The starting design was an antibody Fv modelled against a bacterial hemerythrin-like domain-containing protein, where it lay across a helical surface and gripped mainly with its heavy chain. All structures and outcomes here were computed, so every effect on binding is a prediction rather than a measurement.

Target sequence: MADFDTLYEQNHRIGEMANVLSFLIKDRQMCDADITCKLFFQYVNAVNEHLDLEERTLYKPLLTHSATRKLAENFLGGSAEIKRVFKQYVRHWCKNNELHIKDHQEFLDDTNKMFELIWNRIVDESEKLYPAVKKAEARAA

Starting design: VH: QVQLQESGPELVKPGASVKISCKASGYTFTEYQMSWVKQSNGKSLEWIGIIYPEFGITNYNQKFKGKATLTVDQASSTAYMQLNSLTSEDSAVYYCVRTSGFFLKFDYWGQGTTLTVSS VL: DIVLTQSPSSIYASLGERVTLTCKASQDIKNLVNWFQQKPGKSPKTLIYRADKLADGVPSRFSGGGSGQDYSLTISSLEFEDIGIYYCLQLVEVPYTFGGGTRLEIK

Predicted structure:
Amino acid sequence: MADFDTLYEQNHRIGEMANVLSFLIKDRQMCDADITCKLFFQYVNAVNEHLDLEERTLYKPLLTHSATRKLAENFLGGSAEIKRVFKQYVRHWCKNNELHIKDHQEFLDDTNKMFELIWNRIVDESEKLYPAVKKAEARAA
Amino acid sequence: QVQLQESGPELVKPGASVKISCKASGYTFTEYQMSWVKQSNGKSLEWIGIIYPEFGITNYNQKFKGKATLTVDQASSTAYMQLNSLTSEDSAVYYCVRTSGFFLKFDYWGQGTTLTVSS
Amino acid sequence: DIVLTQSPSSIYASLGERVTLTCKASQDIKNLVNWFQQKPGKSPKTLIYRADKLADGVPSRFSGGGSGQDYSLTISSLEFEDIGIYYCLQLVEVPYTFGGGTRLEIK
Repeated sequence: MADFDTLYEQNHRIGEMANVLSFLIKDRQMCDADITCKLFFQYVNAVNEHLDLEERTLYKPLLTHSATRKLAENFLGGSAEIKRVFKQYVRHWCKNNELHIKDHQEFLDDTNKMFELIWNRIVDESEKLYPAVKKAEARAA
Repeated sequence: QVQLQESGPELVKPGASVKISCKASGYTFTEYQMSWVKQSNGKSLEWIGIIYPEFGITNYNQKFKGKATLTVDQASSTAYMQLNSLTSEDSAVYYCVRTSGFFLKFDYWGQGTTLTVSS
Repeated sequence: DIVLTQSPSSIYASLGERVTLTCKASQDIKNLVNWFQQKPGKSPKTLIYRADKLADGVPSRFSGGGSGQDYSLTISSLEFEDIGIYYCLQLVEVPYTFGGGTRLEIK
């Protein structure tokens, strides 16, 4: 049931957007550019859409097997935590779909921590979550 | 199959400009970034810069700012590098390289474009 | 800029021997290392990314390792087609930088 081609493409696009954003935001003036704001909100939306797709399609076979149930619970918990962190981050740095940066260094620090969080998550998905789902789906067939 | 087909060799005089093309096929052009790399004969490789095709966003090695200009034409899936004010030090082989910011890899290289600047 | 120093600059080895090439960075590059092979007259070909991940289609005799500032490429059993120059590349920060290369020759 899982569409790993779509999930892989989403991870790749999320990583590409984070890479581009990370160099744009180093220049304080570029943080005010329309293109930076558009790309930033595309990134946030892409992460949320990715996590939602995973929640709909990946976890059932893992939750029904004792060897993989804890893995699924950990990833589901991580998904919820990432969504909470994103909400707090957006509330702090964004107003009316625009970035409102009072302290550029604080913004860089928070944003880089968020990028690292998502980066580590999508690497863990590729190395741990997706192989486990593939194995579970093969067993059920 | 991913392929990057660069334009042919160039022989030019000092002070001229040249525009090298890199035609991409076998993947969705806007989903990957494109780097350009200079290789001087018998020398190490130098990264010139990178372009994100979807928005035309560029990042240059400071050494090549003013020398190189990177652009894309999304409709033809083609990346371009223009080199200005050519000198003999610009004589080199130039590669386009598909670059993934997620995998952090240069995964497919063009065949190279030899540029010779002779006085 | 991050400097990558490759050693040795040249290796002469026999077929079937184990060969290890090194790449030392001037600072921690967090495993964000690619390795390339360039055969004479050809463009580079990617062998390894993220320090130890084998690129598609690359023979399993190639492997990568290391961490922090110290990275290596190993050929477990040298083949005749392995002649060429090997480069490392860091992708942790711009400008991205290459090592000076290690030339591999077979006796």

Residues are numbered sequentially along each chain. In CDR-H2, heavy Y52, F55, I57 and N59 covered a largely nonpolar patch that included target V20, F23, I35 and L39, while heavy E54 formed a salt bridge with target R13. CDR-H3 gathered around target H12 and E16, joined by heavy Y32 and Q33 from CDR-H1. The starting design served as the first lead.

## Variant 1: heavy 101

The first swap was G to L at heavy position 101 in CDR-H3, where glycine made a backbone hydrogen bond to target E16. The result was a large predicted loss. The complex could not be modelled reliably, so contacts offered no explanation.

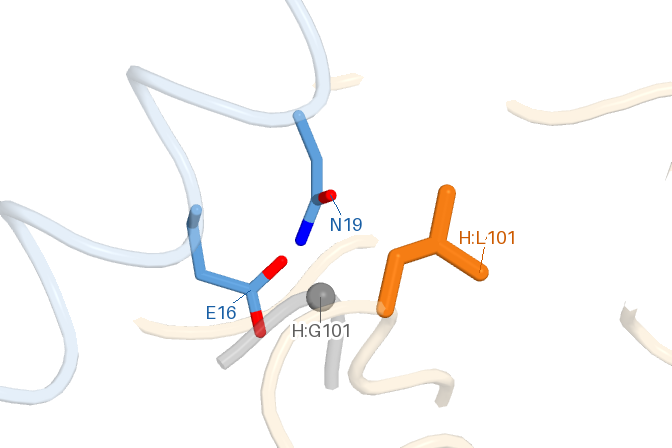
Heavy G to L at position 101 near target E16 and N19, with the old side chain gray, the new one orange and target residues blue, as in all close-ups. These views use one predicted model apiece and draw its polar contacts as dashes; the text follows the consensus of the predictions, so the two can differ.

## Variant 2: heavy 101

The same glycine, with its backbone bond to target E16, was changed from G to R. This too brought a large predicted loss. Arginine kept the bond and lay against target N19, and heavy F102 reached target V123. These added contacts did not account for the loss, and they showed that touching more of the target need not improve a design.

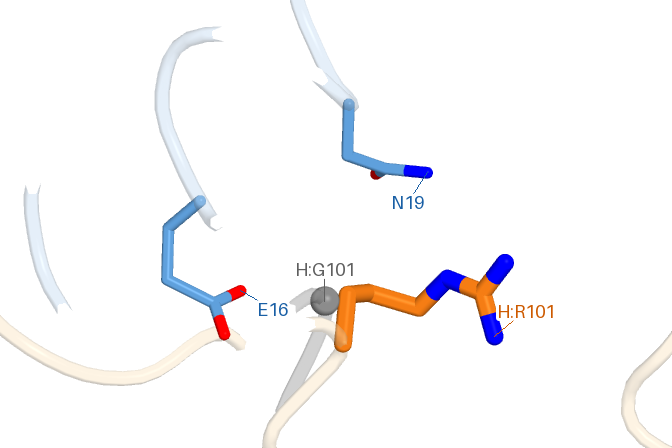
Heavy G to R at position 101, beside target E16 and N19.

## Variant 3: heavy 32

Y to T at heavy position 32 replaced a CDR-H1 ring that rested against target H12. A predicted loss followed. Threonine still touched the histidine, but its small side chain probably covered it less well than a flat aromatic ring.

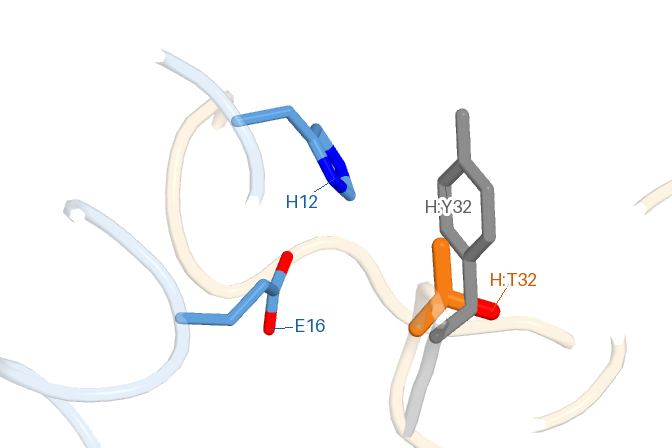
Heavy Y to T at position 32, with target H12 and E16.

## Variant 4: heavy 55, light 29 and light 96

This variant combined F to Y at heavy position 55, I to V at light position 29 and Y to L at light position 96. Heavy F55 had contacted target I35, L39 and Q42, light I29 had no consistent contact, and light Y96 grazed target N19. Together they gave a large predicted loss. No dependable binding arrangement emerged, and the blame could not be placed on any one swap.

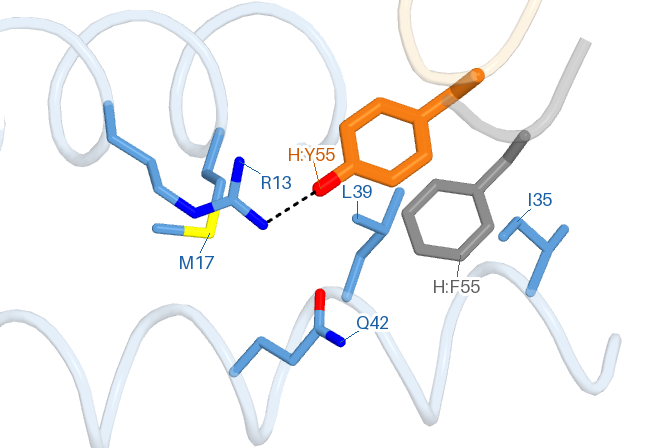
Heavy F to Y at position 55, among target R13, I35, L39 and Q42.

## Variant 5: heavy 52 and 101

Y to F at heavy position 52 was paired with G to F at heavy position 101. The tyrosine had leaned on target V20, and the glycine backbone had bonded to target E16. The pair produced a predicted gain and became the current lead.

Heavy F52 kept the contact with target V20. Heavy F101 retained the backbone bond, added another to target W119 and rested against target N19, while heavy F102 traded target G15 for V123. The loop may have settled more favorably, although neither swap could be credited alone. Position 101 evidently had room for a large side chain in this setting.

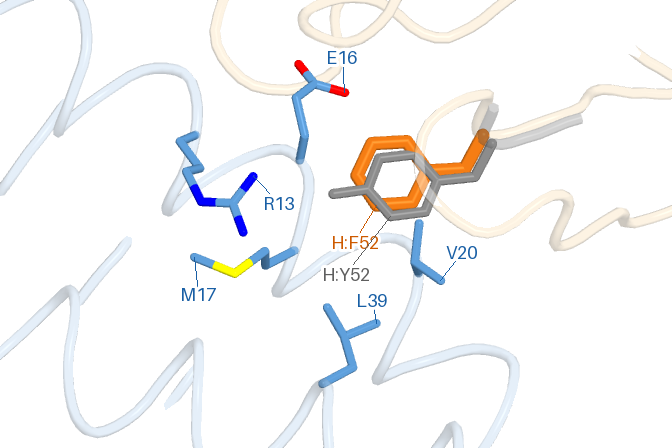
Heavy Y to F at position 52, near target E16, M17, V20 and L39.

## Variant 6: heavy 31

E to S at heavy position 31 removed a negative charge close to target E9, at a residue whose backbone bonded to target H12. Predicted binding was essentially unchanged, and the lead stayed. Serine only brushed target E9, H12 and E16, while heavy T28 gained a hydrogen bond to target E9. Any relief from repulsion may have been offset by the lost backbone bond.

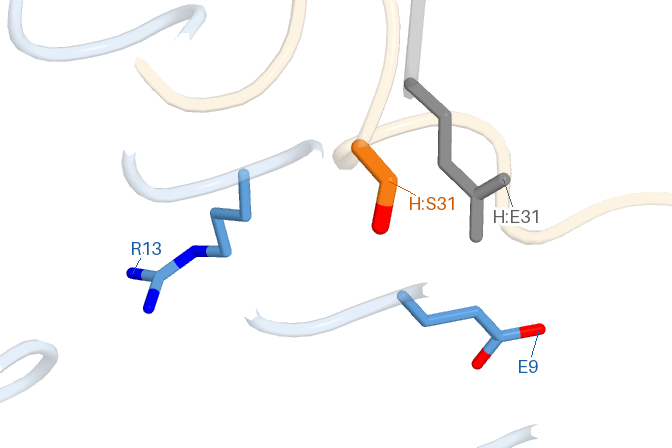
Heavy E to S at position 31, with target E9 and R13.

## Variant 7: heavy 101 and 104

Next came F to I at heavy position 101 with L to F at heavy position 104. Heavy F101 had touched target N19 and bonded through its backbone to target E16 and W119, and heavy L104 had lain against that same tryptophan. The predicted loss was large. The Fv could not be placed with confidence, leaving the cause unresolved.

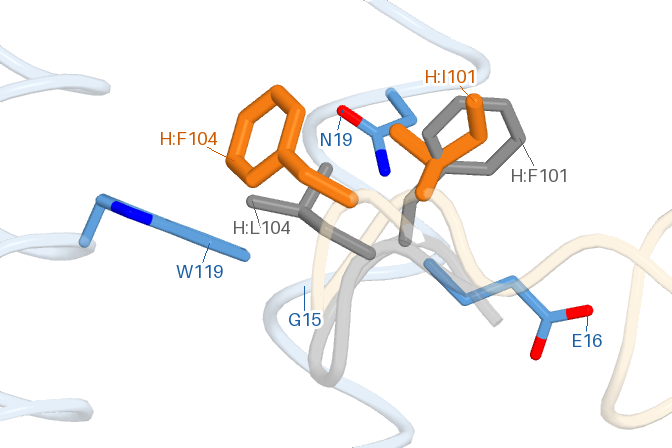
Heavy F to I at position 101 and L to F at position 104, near target E16, N19 and W119.

## Variant 8: heavy 101 and 104

The same residues, facing target E16, N19 and W119, were changed from F to W at heavy position 101 and from L to M at heavy position 104. This combination registered a predicted loss.

The new tryptophan contacted target G15, E16 and N19, with hydrogen bonds to E16 and N19, and methionine stayed against target W119. However, heavy S100 lost its bonds to target H12 and E16, heavy F102 lost its backbone bond to target E16, and position 101 no longer bonded to target W119. The swaps probably shifted the loop at the expense of its polar anchors.

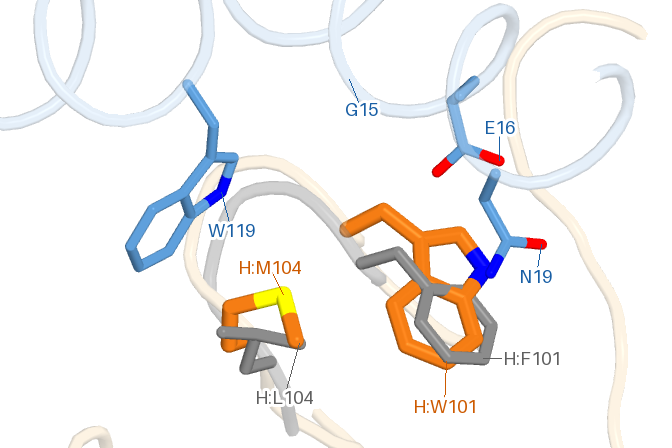
Heavy F to W at position 101 and L to M at position 104, with target G15, E16, N19 and W119.

## Variant 9: heavy 101

F to S at heavy position 101 removed the ring lying against target N19. A large predicted loss resulted, with no trustworthy model of the complex. Since glycine and phenylalanine had both served in leads, size alone could not explain this position. Its effect on loop shape may have mattered more.

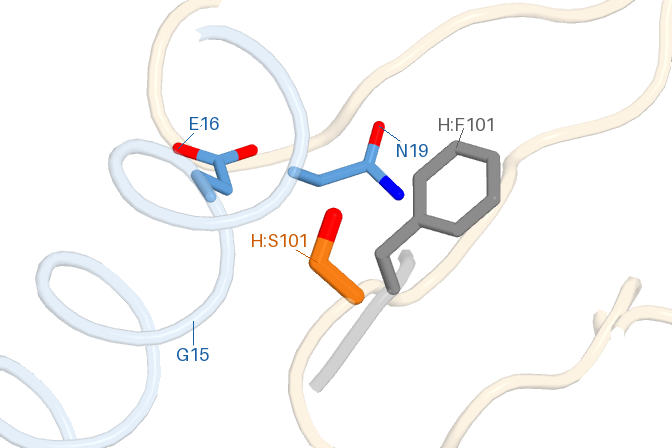
Heavy F to S at position 101, near target G15, E16 and N19.

## Variant 10: heavy 59

N to F at heavy position 59 replaced a small polar residue that touched target F23. The variant suffered a large predicted loss. Its placement on the target was too uncertain to interpret, though a bulky ring might have crowded this part of CDR-H2.

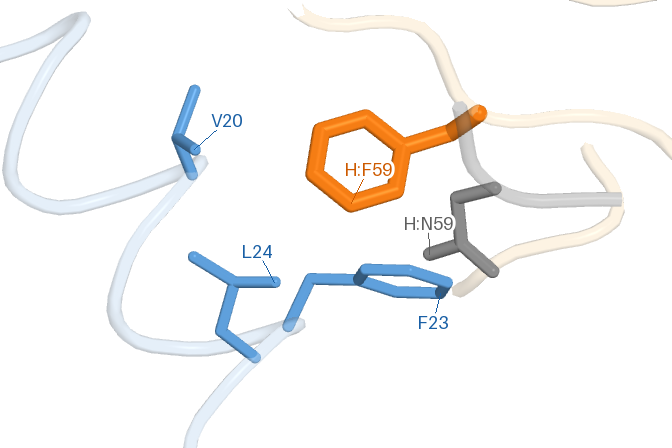
Heavy N to F at position 59, beside target V20, F23 and L24.

## Variant 11: heavy 52, heavy 101 and light 93

F to Y at heavy position 52 and F to G at heavy position 101 restored the original residues, alongside E to D at light position 93. Heavy F52 had touched target V20, heavy F101 had engaged target E16, N19 and W119, and light E93 had no stable partner. The outcome was a predicted gain, making this the current lead.

Light D93 formed a salt bridge with target K26, and neighboring light V94 met target F23. Heavy Y52 contacted target V20 and L39. Heavy G101 kept only the bond to target E16, heavy F102 picked up target G15 and W119, and heavy S100 lost its bond to target H12.

This design differed from the start only at light position 93, so its advantage over the start belonged to that swap. Aspartate carries the same charge as glutamate on a shorter side chain, which may have positioned it better for the lysine.

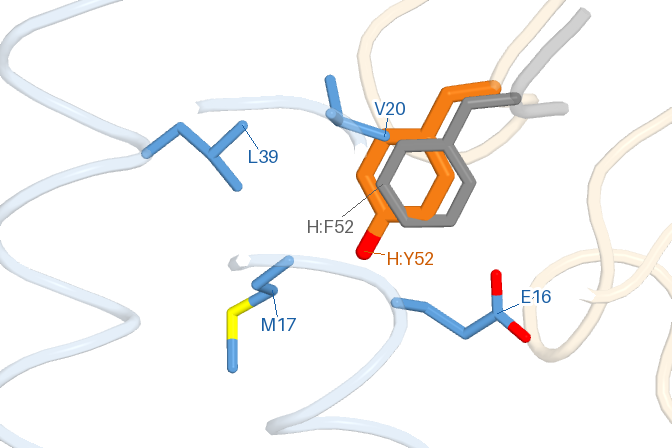
Heavy F to Y at position 52, with target E16, M17, V20 and L39.

## Variant 12: heavy 104

L to R at heavy position 104 put a long, charged side chain where leucine had rested on target W119. It delivered a predicted gain and became the current lead. Arginine only skimmed target N19 and W119, but heavy S100 recovered its bond to target H12, and heavy Y52 exchanged target L39 for E16. The benefit was probably indirect, arising from how the loops sat.

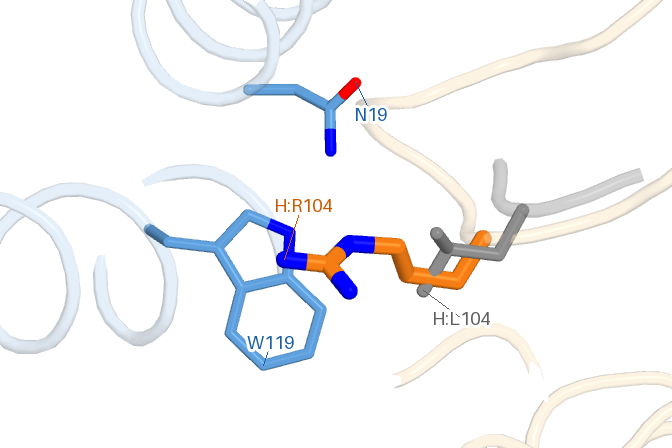
Heavy L to R at position 104, near target N19 and W119.

## Variant 13: heavy 55

F to Y at heavy position 55 was tried alone, at a ring that now touched target I35, K38, L39 and Q42. The prediction showed no appreciable change, so the lead was kept. Tyrosine held all of these contacts except target Q42, suggesting that the ring did the work and the hydroxyl added little.

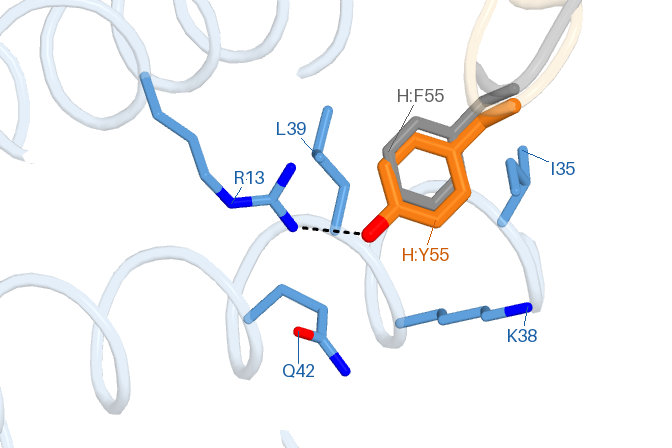
Heavy F to Y at position 55, with target I35, K38, L39 and Q42.

## Variant 14: heavy 99

T to V at heavy position 99 exchanged a hydroxyl for a methyl group on a residue that just reached target E16. The swap led to a predicted loss. Valine made the same faint contact, but heavy Y52 lost target E16 and heavy F55 lost target Q42. The hydroxyl may have helped hold the loops in position.

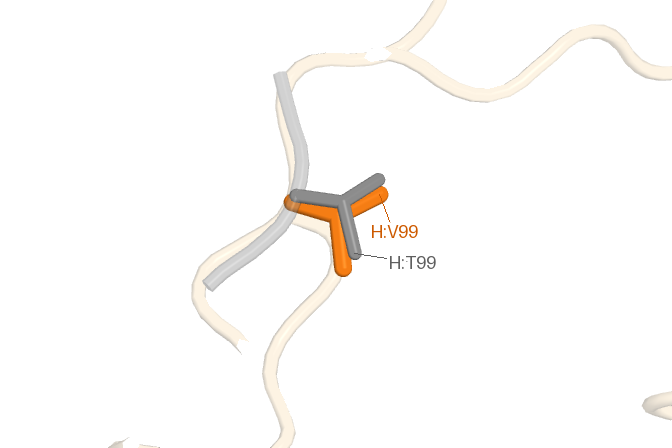
Heavy T to V at position 99, with no target residue close enough to draw.

## Variant 15: light 92

V to Y at light position 92 altered a CDR-L3 residue with no lasting target contact. Predicted binding stayed about level, and the swap was not carried forward. Tyrosine found no regular partner either, which probably explained the lack of effect.

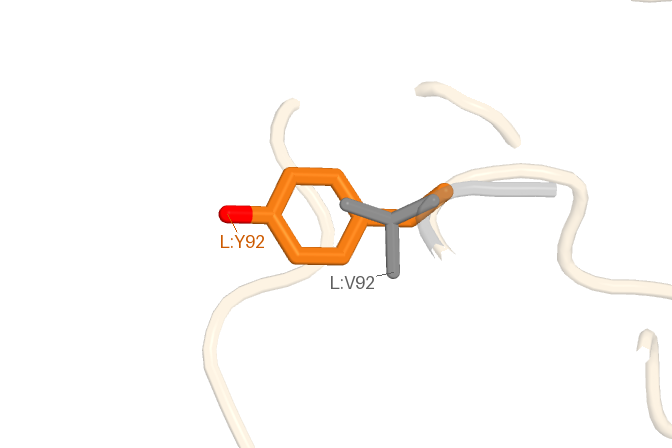
Light V to Y at position 92, with no target residue near enough to show.

## Variant 16: heavy 55, 100 and 104

This variant made three heavy swaps: F to Y at position 55, S to R at position 100 and R to I at position 104. Heavy F55 had covered the patch around target L39, heavy S100 had bonded to target H12 and E16, and heavy R104 had brushed target N19 and W119. A large predicted loss ensued.

Heavy R100 touched target H12 without either hydrogen bond, heavy Y55 kept only target L39, and heavy I104 grazed target N19. Heavy Q33 lost its bond to target N19, and heavy I57 moved from target L24 and I35 to F23. New contacts elsewhere, including light L32 with target W119, did not compensate. Because the position 55 swap was neutral alone, the CDR-H3 swaps were the likelier cause, although their effects could not be separated.

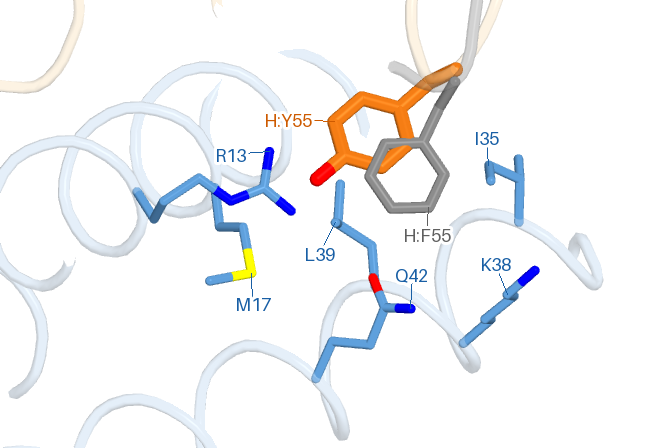
Heavy F to Y at position 55, near target I35, K38, L39 and Q42.

## What the predictions favor

The best design was variant 12, a large predicted gain over the start with a confidently modelled interface. It carried just two swaps, E to D at light position 93 and L to R at heavy position 104.

Final design: VH: QVQLQESGPELVKPGASVKISCKASGYTFTEYQMSWVKQSNGKSLEWIGIIYPEFGITNYNQKFKGKATLTVDQASSTAYMQLNSLTSEDSAVYYCVRTSGFFRKFDYWGQGTTLTVSS VL: DIVLTQSPSSIYASLGERVTLTCKASQDIKNLVNWFQQKPGKSPKTLIYRADKLADGVPSRFSGGGSGQDYSLTISSLEFEDIGIYYCLQLVDVPYTFGGGTRLEIK

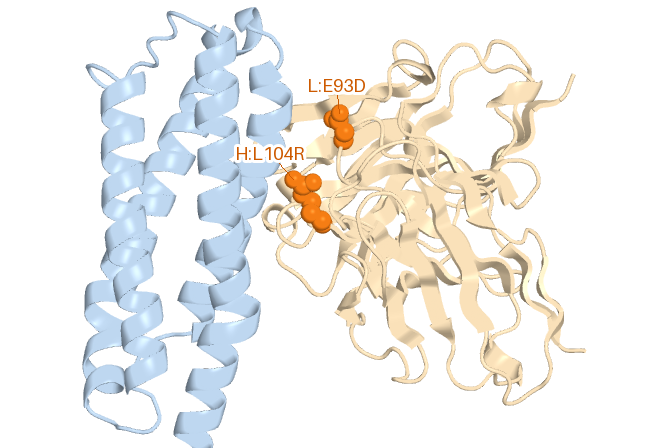
The whole final complex, with the target pale blue, the binder pale orange and the side chains that differ from the start shown as orange spheres.

The predictions favor a polar anchor at target H12, E16 and N19, supplied by heavy Q33, a small serine at heavy 100 and the backbone of heavy G101 and F102. Aromatic residues surround it: heavy Y32 and F103 meet target H12, and heavy F102 reaches target W119, I122 and V123. The patch around target V20, I35 and L39 suits rings at heavy 52 and 55, together with heavy I57.

Complementary charges complete the modelled interface, pairing heavy E54 with target R13, light R50 with target E127 and light D93 with target K26. Aspartate is favored over glutamate at light 93, and arginine over leucine at heavy 104 despite its faint direct contact.

The predictions argue against threonine at heavy 32, phenylalanine at heavy 59, valine at heavy 99 and changes that break the hydrogen bonds of heavy S100. Heavy 101 is safest as glycine, since its only other favorable residue, phenylalanine, was seen only alongside heavy F52.